Side-chain replacements in a nanobody designed against a Mucilaginibacter Rieske domain protein

The starting design is a nanobody (VHH) of 121 residues, modelled against a Rieske 2Fe-2S domain-containing protein from Mucilaginibacter. It meets the target with all three complementarity-determining regions (CDRs) and part of its framework. The target sequence may represent a single domain.

Target: MKGFTQIQGNIFVEPCKDCGERPVVEQQKGLFIVRCPKHDSHYQTKPGFVDINDWNLKNKVHTSLGATDTKPSKEAS

Starting design: QVQLQESGGGVVGPGGSLRLACAFSGRTSGITNVAWFRQTPGEERDFVAAINFQLQLTSYGDFVEGRFTITRDNAKNTVNLQMNFLKPEDTADYYCAAKASYYGRPSIEYWGQGTQVTVSS

The predicted pose of the binder on its target:
């Protein structure tokens, strides 16, 4: 298993929606995954090309006008 | 739309070299990744090499063993695969593929038509 490659700070990536960590790139047998660095159970892109766009789409929060919905009171902390 | 065209395939003896090119045309501004794959009849495609433009990251399949080099030429809108020390088992159709990213939409993959590499004694 290859180690992780950091994504340079000047490249925009959404933080992991589940833990807030900046994603990393993992290489497996010549295929790439964009993933959370801490948790195997958080979103990972499908193995293949480096797909920062897919990572950003899947980890974006408050993605539309409805993203500021009626449940913020419980999550305000 | 993006169109990909491979070139540079051919017949070469063992130990020889070939240089493949993947030329992009159309709406190329969204391309973030280019890769080469190869396929022999009746088998699944094998990963050969990839380059990510955003991270400037390259990768190679294990069978490459340092013999191939993937490079990008921004001015010519091409990605090239220099193949050295070719072996008969490198005989295959070689395909380039590109992944294009567009804000707010899923990424799109594009594939070329392939170029045949034949390594024969």
């Amino acid at each position: 298993m290859k180690g992780f490659t950091q994504i340079q700070g000047n490249i925009f990536v959404e933080p992991c929606k589940d833990c807030g960590e900046r994603p990393v790139v993992e290489q497996q047998k010549g295929l790439f995954i964009v993933r959370c660095p801490k948790h195997d159970s958080h979103y990972q892109t499908k193995p293949g090309f480096v797909d920062i766009n897919d990572w950003n789409l899947k980890n974006k929060v408050h993605t539309s006008l409805g993203a500021t919905d009626t449940k913020p009171s419980k999550e305000a902390s | 739309q993006v169109q990909l065209q491979e070139s540079g395939g051919g017949v070469v003896g063992p130990g020889g070299s070939l240089r493949l090119a993947c030329a992009f045309s159309g709406r190329t501004s969204g391309i973030t990744n280019v890769a080469w794959f190869r396929q022999t009849p009746g088998e699944e495609r094998d990963f050969v090499a990839a380059i990510n433009f955003q991270l400037q990251l390259t990768s190679y399949g294990d069978f490459v063993e340092g013999r191939f080099t993937i490079t990008r030429d921004n001015a010519k809108n091409t990605v090239n695969l220099q193949m050295n020390f070719l072996k008969p088992e490198d005989t295959a159709d070689y395909y380039c593929a590109a992944k294009a990213s567009y804000y707010g939409r899923p990424s799109i993959e594009y594939w070329g038509q392939g170029t045949q590499v034949t390594v024969s004694s």

Numbering runs sequentially along each chain and follows no antibody scheme. Binder residues from CDR1 and CDR3 surround the target's loop residues Phe49 and Val50, and CDR3 makes polar contacts with target Asp51 and Asn53. CDR2 reaches target Ile7, Phe32, Val50 and Ile52, while framework Phe47 rests against target Gly30.

All structures and outcomes here come from a predictive model and its score, not from experiment. Each variant is built on the working design, the highest-ranked sequence at that point, and compared with it. Replacements are always in the binder.

The first variant changes serine 59 to threonine in CDR2 and arginine 105 to leucine in CDR3. Ser59 lies against target Phe32, and Arg105 hydrogen-bonds through its backbone to target Asn53. The pair is computed to be neutral and is not adopted. Both contacts persist, and a bond made by the backbone plausibly has little need of the arginine side chain.

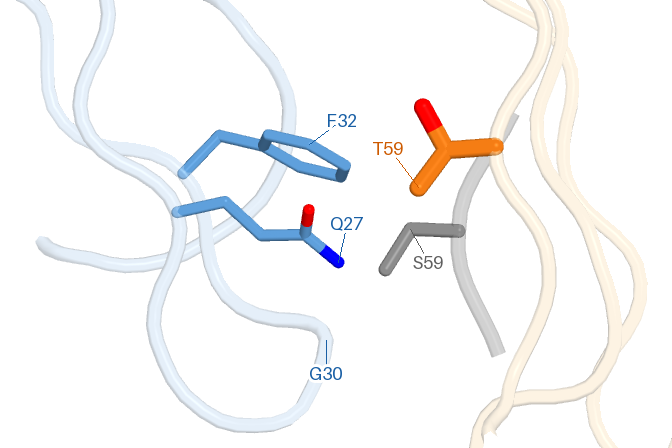
Serine 59 to threonine near target Gln27, Gly30 and Phe32, with the old side chain in gray, the new one in orange and target residues in blue. Dashes in these pictures mark polar contacts in a single prediction; the text follows the consensus of the predictions, so the two can differ.

The next variant combines alanine 50 to glutamate in CDR2 with glycine 104 to leucine in CDR3. The original residues only graze target Phe32 and target Leu57, respectively. The result is a predicted loss, and the starting design stays. No reliable binding arrangement emerges. A charge beside an aromatic surface or reduced loop flexibility could be responsible, but the two effects cannot be separated.

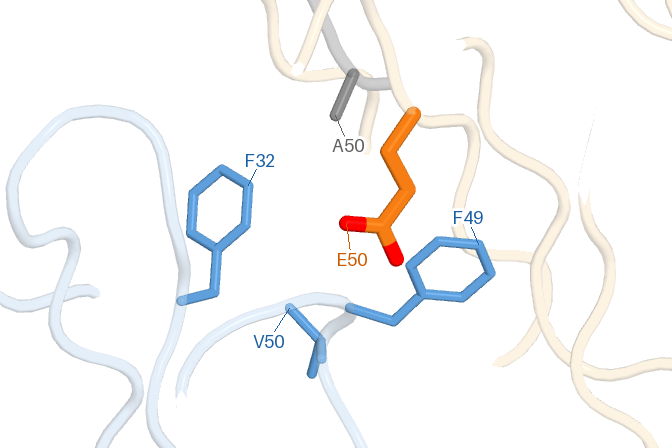
Alanine 50 to glutamate, with target Phe32, Phe49 and Val50.

In CDR1, asparagine 33 to phenylalanine replaces a residue that contacts target Phe49 and Val50 and hydrogen-bonds to the Val50 backbone. This is predicted to impair binding and is dropped. The model cannot place the variant with confidence. A phenyl ring is larger than the amide and cannot make its hydrogen bond, which may explain the loss.

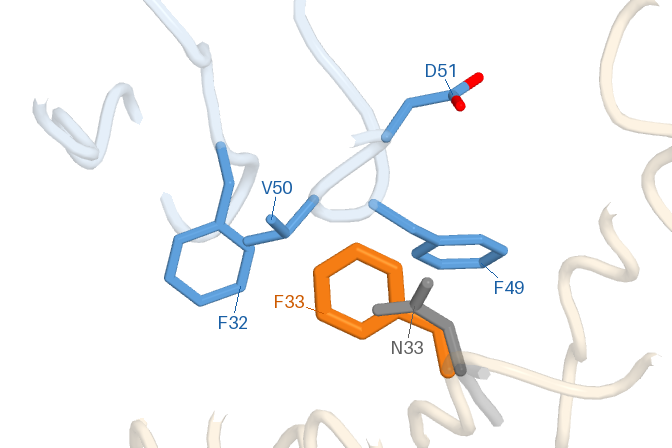
Asparagine 33 to phenylalanine, with target Phe32, Phe49, Val50 and Asp51.

Alanine 98 to methionine lengthens a CDR3 residue that has marginal contact with target Phe49. The score is essentially unchanged, as is the working design. Methionine engages Phe49 no more than alanine does, suggesting that the added length is not directed into the interface.

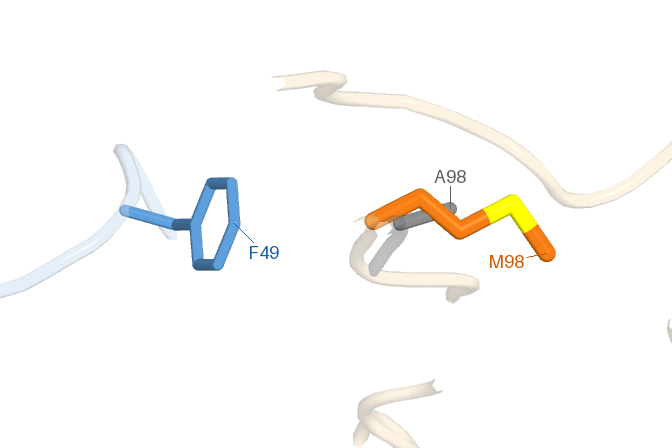
Alanine 98 to methionine, with target Phe49.

Leucine 55 to phenylalanine alters a CDR2 residue seated against target Ile7 and Ile52. The variant is inferior by the score and is set aside. Its position on the target is uncertain, so any reason is tentative, but this aliphatic patch may accommodate leucine more readily than a broad, rigid ring.

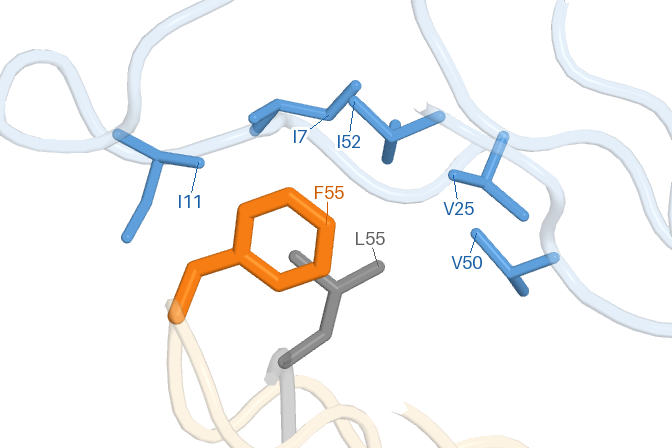
Leucine 55 to phenylalanine, with target Ile7, Ile11, Val25, Val50 and Ile52.

Glutamate 109 to leucine removes a charge from a CDR3 residue lying against target Phe49. The replacement is computed to be favorable, and this variant becomes the working design. Leu109 keeps the Phe49 contact, while binder Ser59 now touches target Gly30 and hydrogen-bonds to its backbone. Binder Asn33, Ala97 and Lys99 lose packing with target Val50, Phe49 and Asp51, respectively. An aliphatic group probably suits the aromatic neighbor better than a carboxylate, which is costly to shield from water, though the wider shifts may also contribute.

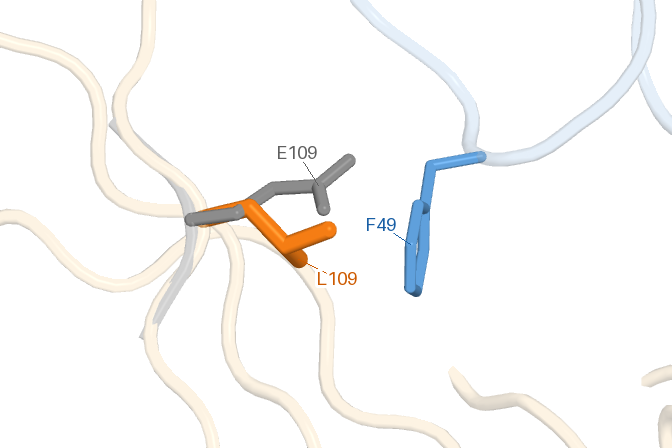
Glutamate 109 to leucine beside target Phe49, with the old binder laid onto the new pose.

Also in CDR3, lysine 99 to leucine replaces a residue that contacts target Phe49 and forms a salt bridge with target Asp51. The outcome is a predicted gain, and Leu99 is carried forward with Leu109. Leucine gives up the salt bridge but sits against both Phe49 and Asp51. Nonpolar packing beside the ring appears to be worth more here than the ion pair.

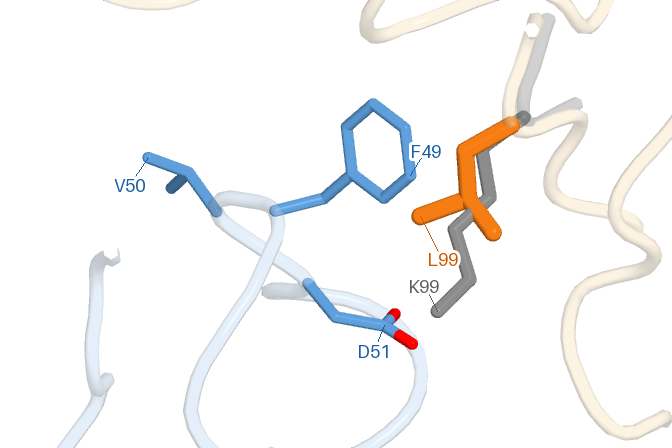
Lysine 99 to leucine, with target Phe49, Val50 and Asp51.

Asparagine 33 to arginine puts a long, charged side chain where the amide touches target Phe49 and bonds to the backbone of target Val50. This is computed to be strongly unfavorable and is discarded. The complex has no dependable predicted geometry. Arginine can donate hydrogen bonds, but it is probably too long to reproduce this one.

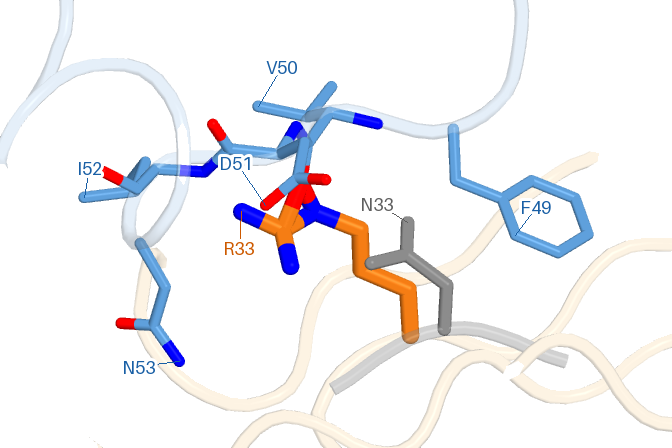
Asparagine 33 to arginine, with target Phe49, Val50, Asp51, Ile52 and Asn53.

Leucine 57 to isoleucine moves the branch point of a CDR2 side chain that contacts target Thr5 and Phe32. Predicted binding stays about level, so leucine remains. Ile57 keeps Phe32 and loses Thr5, while binder Asn33 regains packing with target Val50. These small changes may offset each other.

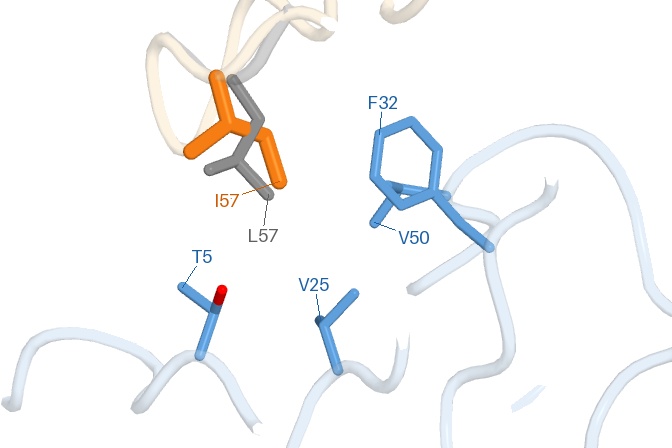
Leucine 57 to isoleucine, with target Thr5, Val25, Phe32 and Val50.

Asparagine 33 to methionine is then paired with leucine 99 to valine. Both original residues touch target Phe49, with Asn33 also bonding to the target's Val50 backbone and Leu99 contacting target Asp51. A large predicted loss follows, and neither is kept. The model finds no convincing placement. Removing the amide fits the other losses at position 33, but the shorter valine may share responsibility.

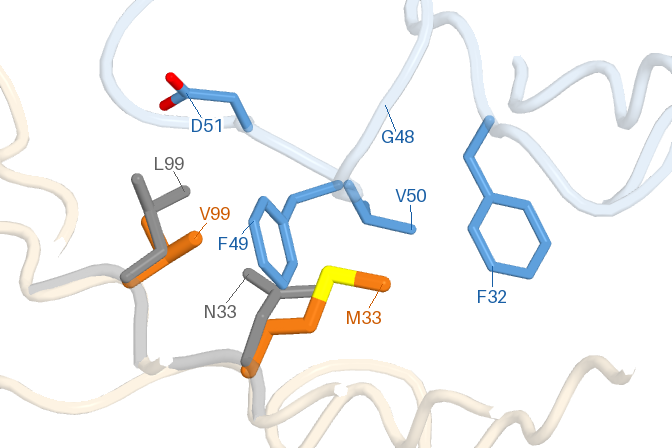
Asparagine 33 to methionine and leucine 99 to valine near target Phe32, Gly48, Phe49, Val50 and Asp51, with the variant laid onto the earlier design's pose.

Leucine 109 to tyrosine introduces an aromatic ring where leucine meets target Phe49. By the score the variant is inferior, and Leu109 stays. Tyrosine still contacts Phe49, so the contacts alone do not explain the result. Its bulk or polar hydroxyl may fit less well.

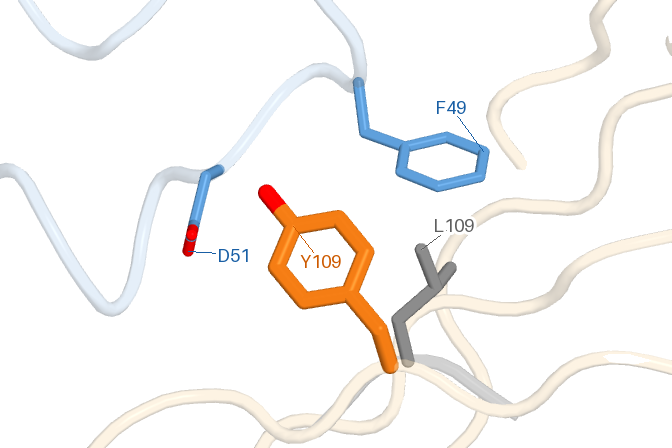
Leucine 109 to tyrosine, with target Phe49 and Asp51.

Serine 107 to threonine adds a methyl group to the CDR3 residue that hydrogen-bonds to target Asp51 and Asn53. The replacement is predicted to impair binding severely and is not retained. Although the hydroxyl remains, no trustworthy pose is obtained. Branching may crowd the site or turn the hydroxyl away from its partners.

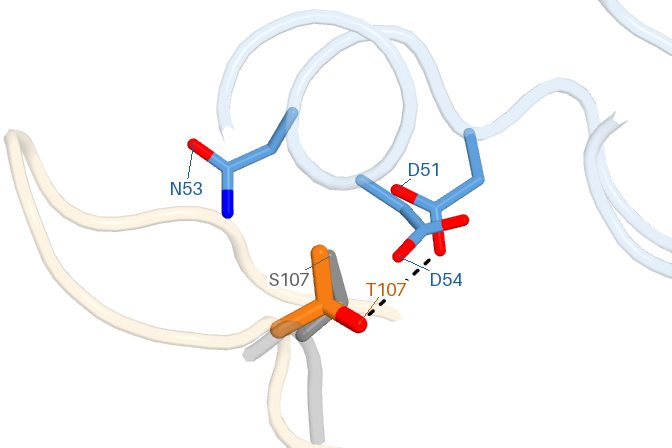
Serine 107 to threonine, with target Asp51, Asn53 and Asp54.

Another variant joins alanine 35 to glycine in CDR1 with tyrosine 102 to serine in CDR3. Ala35 contacts target Phe49, whereas Tyr102 only brushes target Asn53. The pair is superior by the score, and both enter the working design. Gly35 has little contact with Phe49, and Ser102 remains peripheral. New packing appears between binder Asn33 and target Val50, binder Phe47 and target Leu31, and binder Ala50 and target Phe49. Removing the methyl group may let the target settle closer, but neither replacement is tested alone, so the gain belongs to the pair.

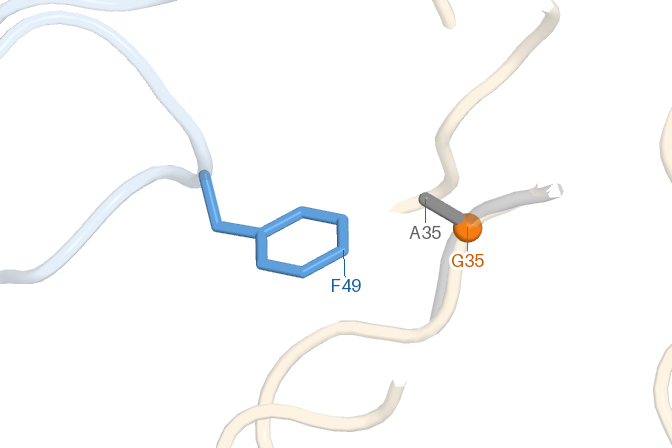
Alanine 35 to glycine, with target Phe49.

Serine 59 to threonine is now made alone, in a design where Ser59 touches target Gly30 and Phe32 and hydrogen-bonds to the Gly30 backbone. It is computed to be unfavorable, and serine is kept. Threonine preserves the packing but loses the hydrogen bond. The starting design lacks that bond, which may be why the same replacement is tolerated there alongside Leu105.

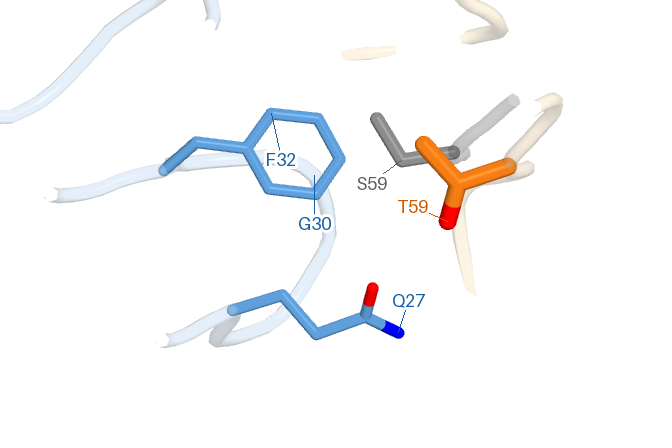
Serine 59 to threonine, with target Gln27, Gly30 and Phe32.

Isoleucine 108 to valine shortens a CDR3 residue with no persistent target contact. There is no clear predicted change, and the working design stands. Valine also stays clear of the target, consistent with a position outside the interface.

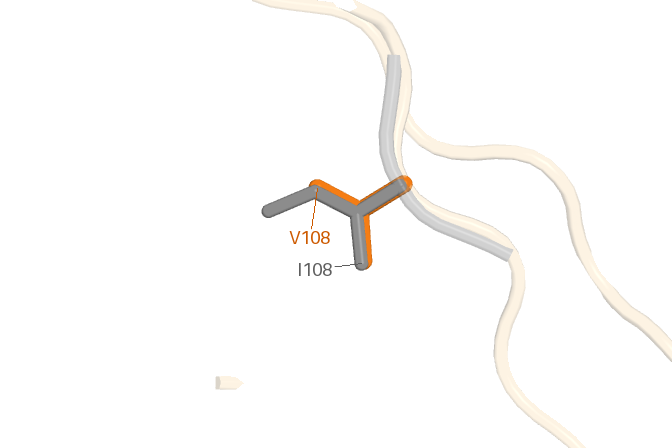
Isoleucine 108 to valine, with no target residue close enough to be drawn.

Threonine 58 to isoleucine in CDR2 is combined with leucine 109 to glutamate. Thr58 is in slight contact with target Phe32, and Leu109 rests against target Phe49. Together they give a predicted loss and are left behind. Ile58 makes no lasting contact, and Glu109 hardly reaches Phe49. Binder Asn33, Phe47 and Leu57 also lose packing with target Val50, Leu31 and Thr5, respectively. The result agrees with the earlier preference for leucine over glutamate, although Ile58 may contribute.

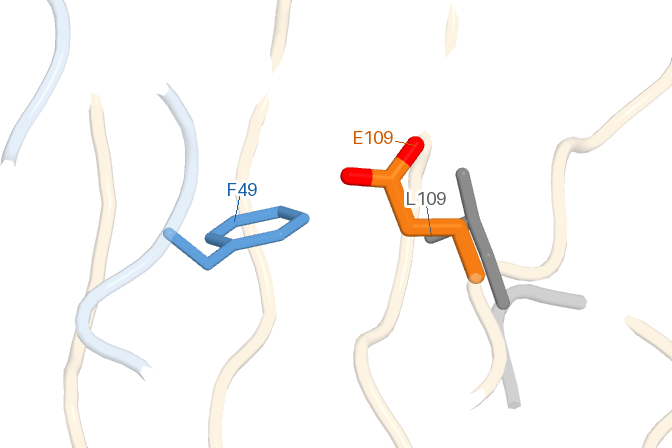
Leucine 109 to glutamate, with target Phe49.

Glycine 35 to tryptophan places the largest side chain at a position that just skims target Phe49. The variant is far inferior by the score, and Gly35 remains. Tryptophan contacts target Leu31, Gly48 and Phe49, but the contacts of binder Phe47 with Leu31 and binder Ala50 with Phe49 disappear, as does the hydrogen bond from binder Ser59 to target Gly30. The ring probably acts as a wedge, making its own contacts at its neighbors' expense.

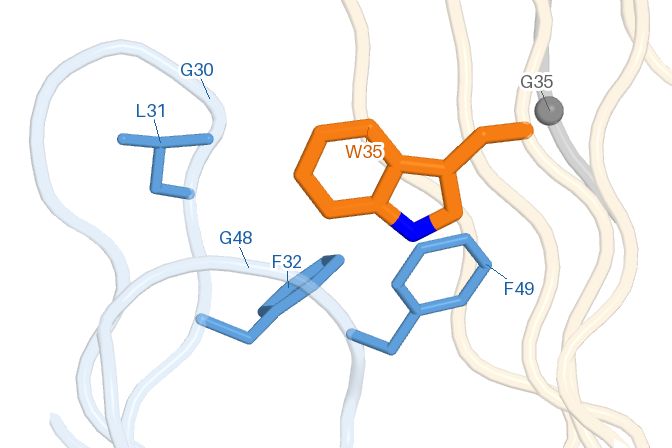
Glycine 35 to tryptophan, with target Gly30, Leu31, Phe32, Gly48 and Phe49.

Leucine 109 to valine shortens the aliphatic side chain adjoining target Phe49. The computed effect is negligible, and leucine is retained. Valine has no consistent target contact, so the advantage of leucine over glutamate may owe more to removing the charge than to touching Phe49.

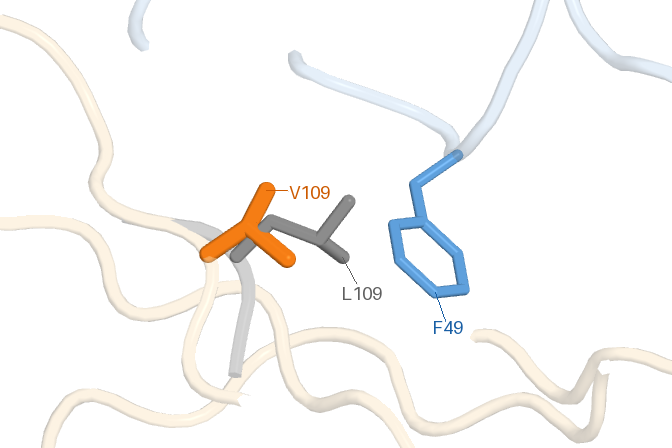
Leucine 109 to valine, with target Phe49.

The best design overall carries alanine 35 to glycine, lysine 99 to leucine, tyrosine 102 to serine and glutamate 109 to leucine. It is far superior to the starting design by the score, although its predicted interface is only moderately confident.

Final design: QVQLQESGGGVVGPGGSLRLACAFSGRTSGITNVGWFRQTPGEERDFVAAINFQLQLTSYGDFVEGRFTITRDNAKNTVNLQMNFLKPEDTADYYCAALASSYGRPSILYWGQGTQVTVSS

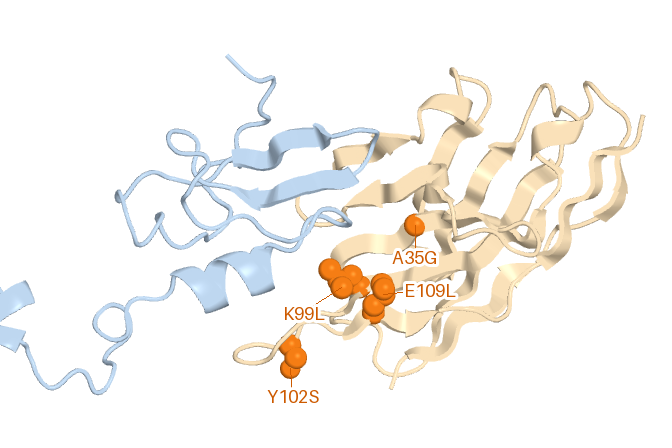
The whole final complex, with the target in pale blue, the binder in pale orange and the side chains that differ from the start as orange spheres.

The predictions favor a largely nonpolar setting for target Phe49, supplied by binder Phe37, Ala50, Ala97, Leu99 and Leu109. Leucine is preferred to lysine at binder position 99, even at the cost of a salt bridge. Position 109 does best with leucine or valine and less well with glutamate or tyrosine. Position 35 should stay small, with glycine favored in combination with Ser102. In CDR2, the models support aliphatic side chains, with Leu55 against target Ile7 and leucine or isoleucine at 57 against target Phe32.

Around these contacts, the predictions favor keeping small polar binder residues: Asn33 for the target's Val50 backbone, Ser59 for its Gly30 backbone, and Ser107 for its Asp51 and Asn53. Binder positions 98, 105 and 108 appear tolerant of the replacements tried. The changes to avoid are longer or bulkier residues at 33, 35 and 55, and threonine in place of either hydrogen-bonding serine.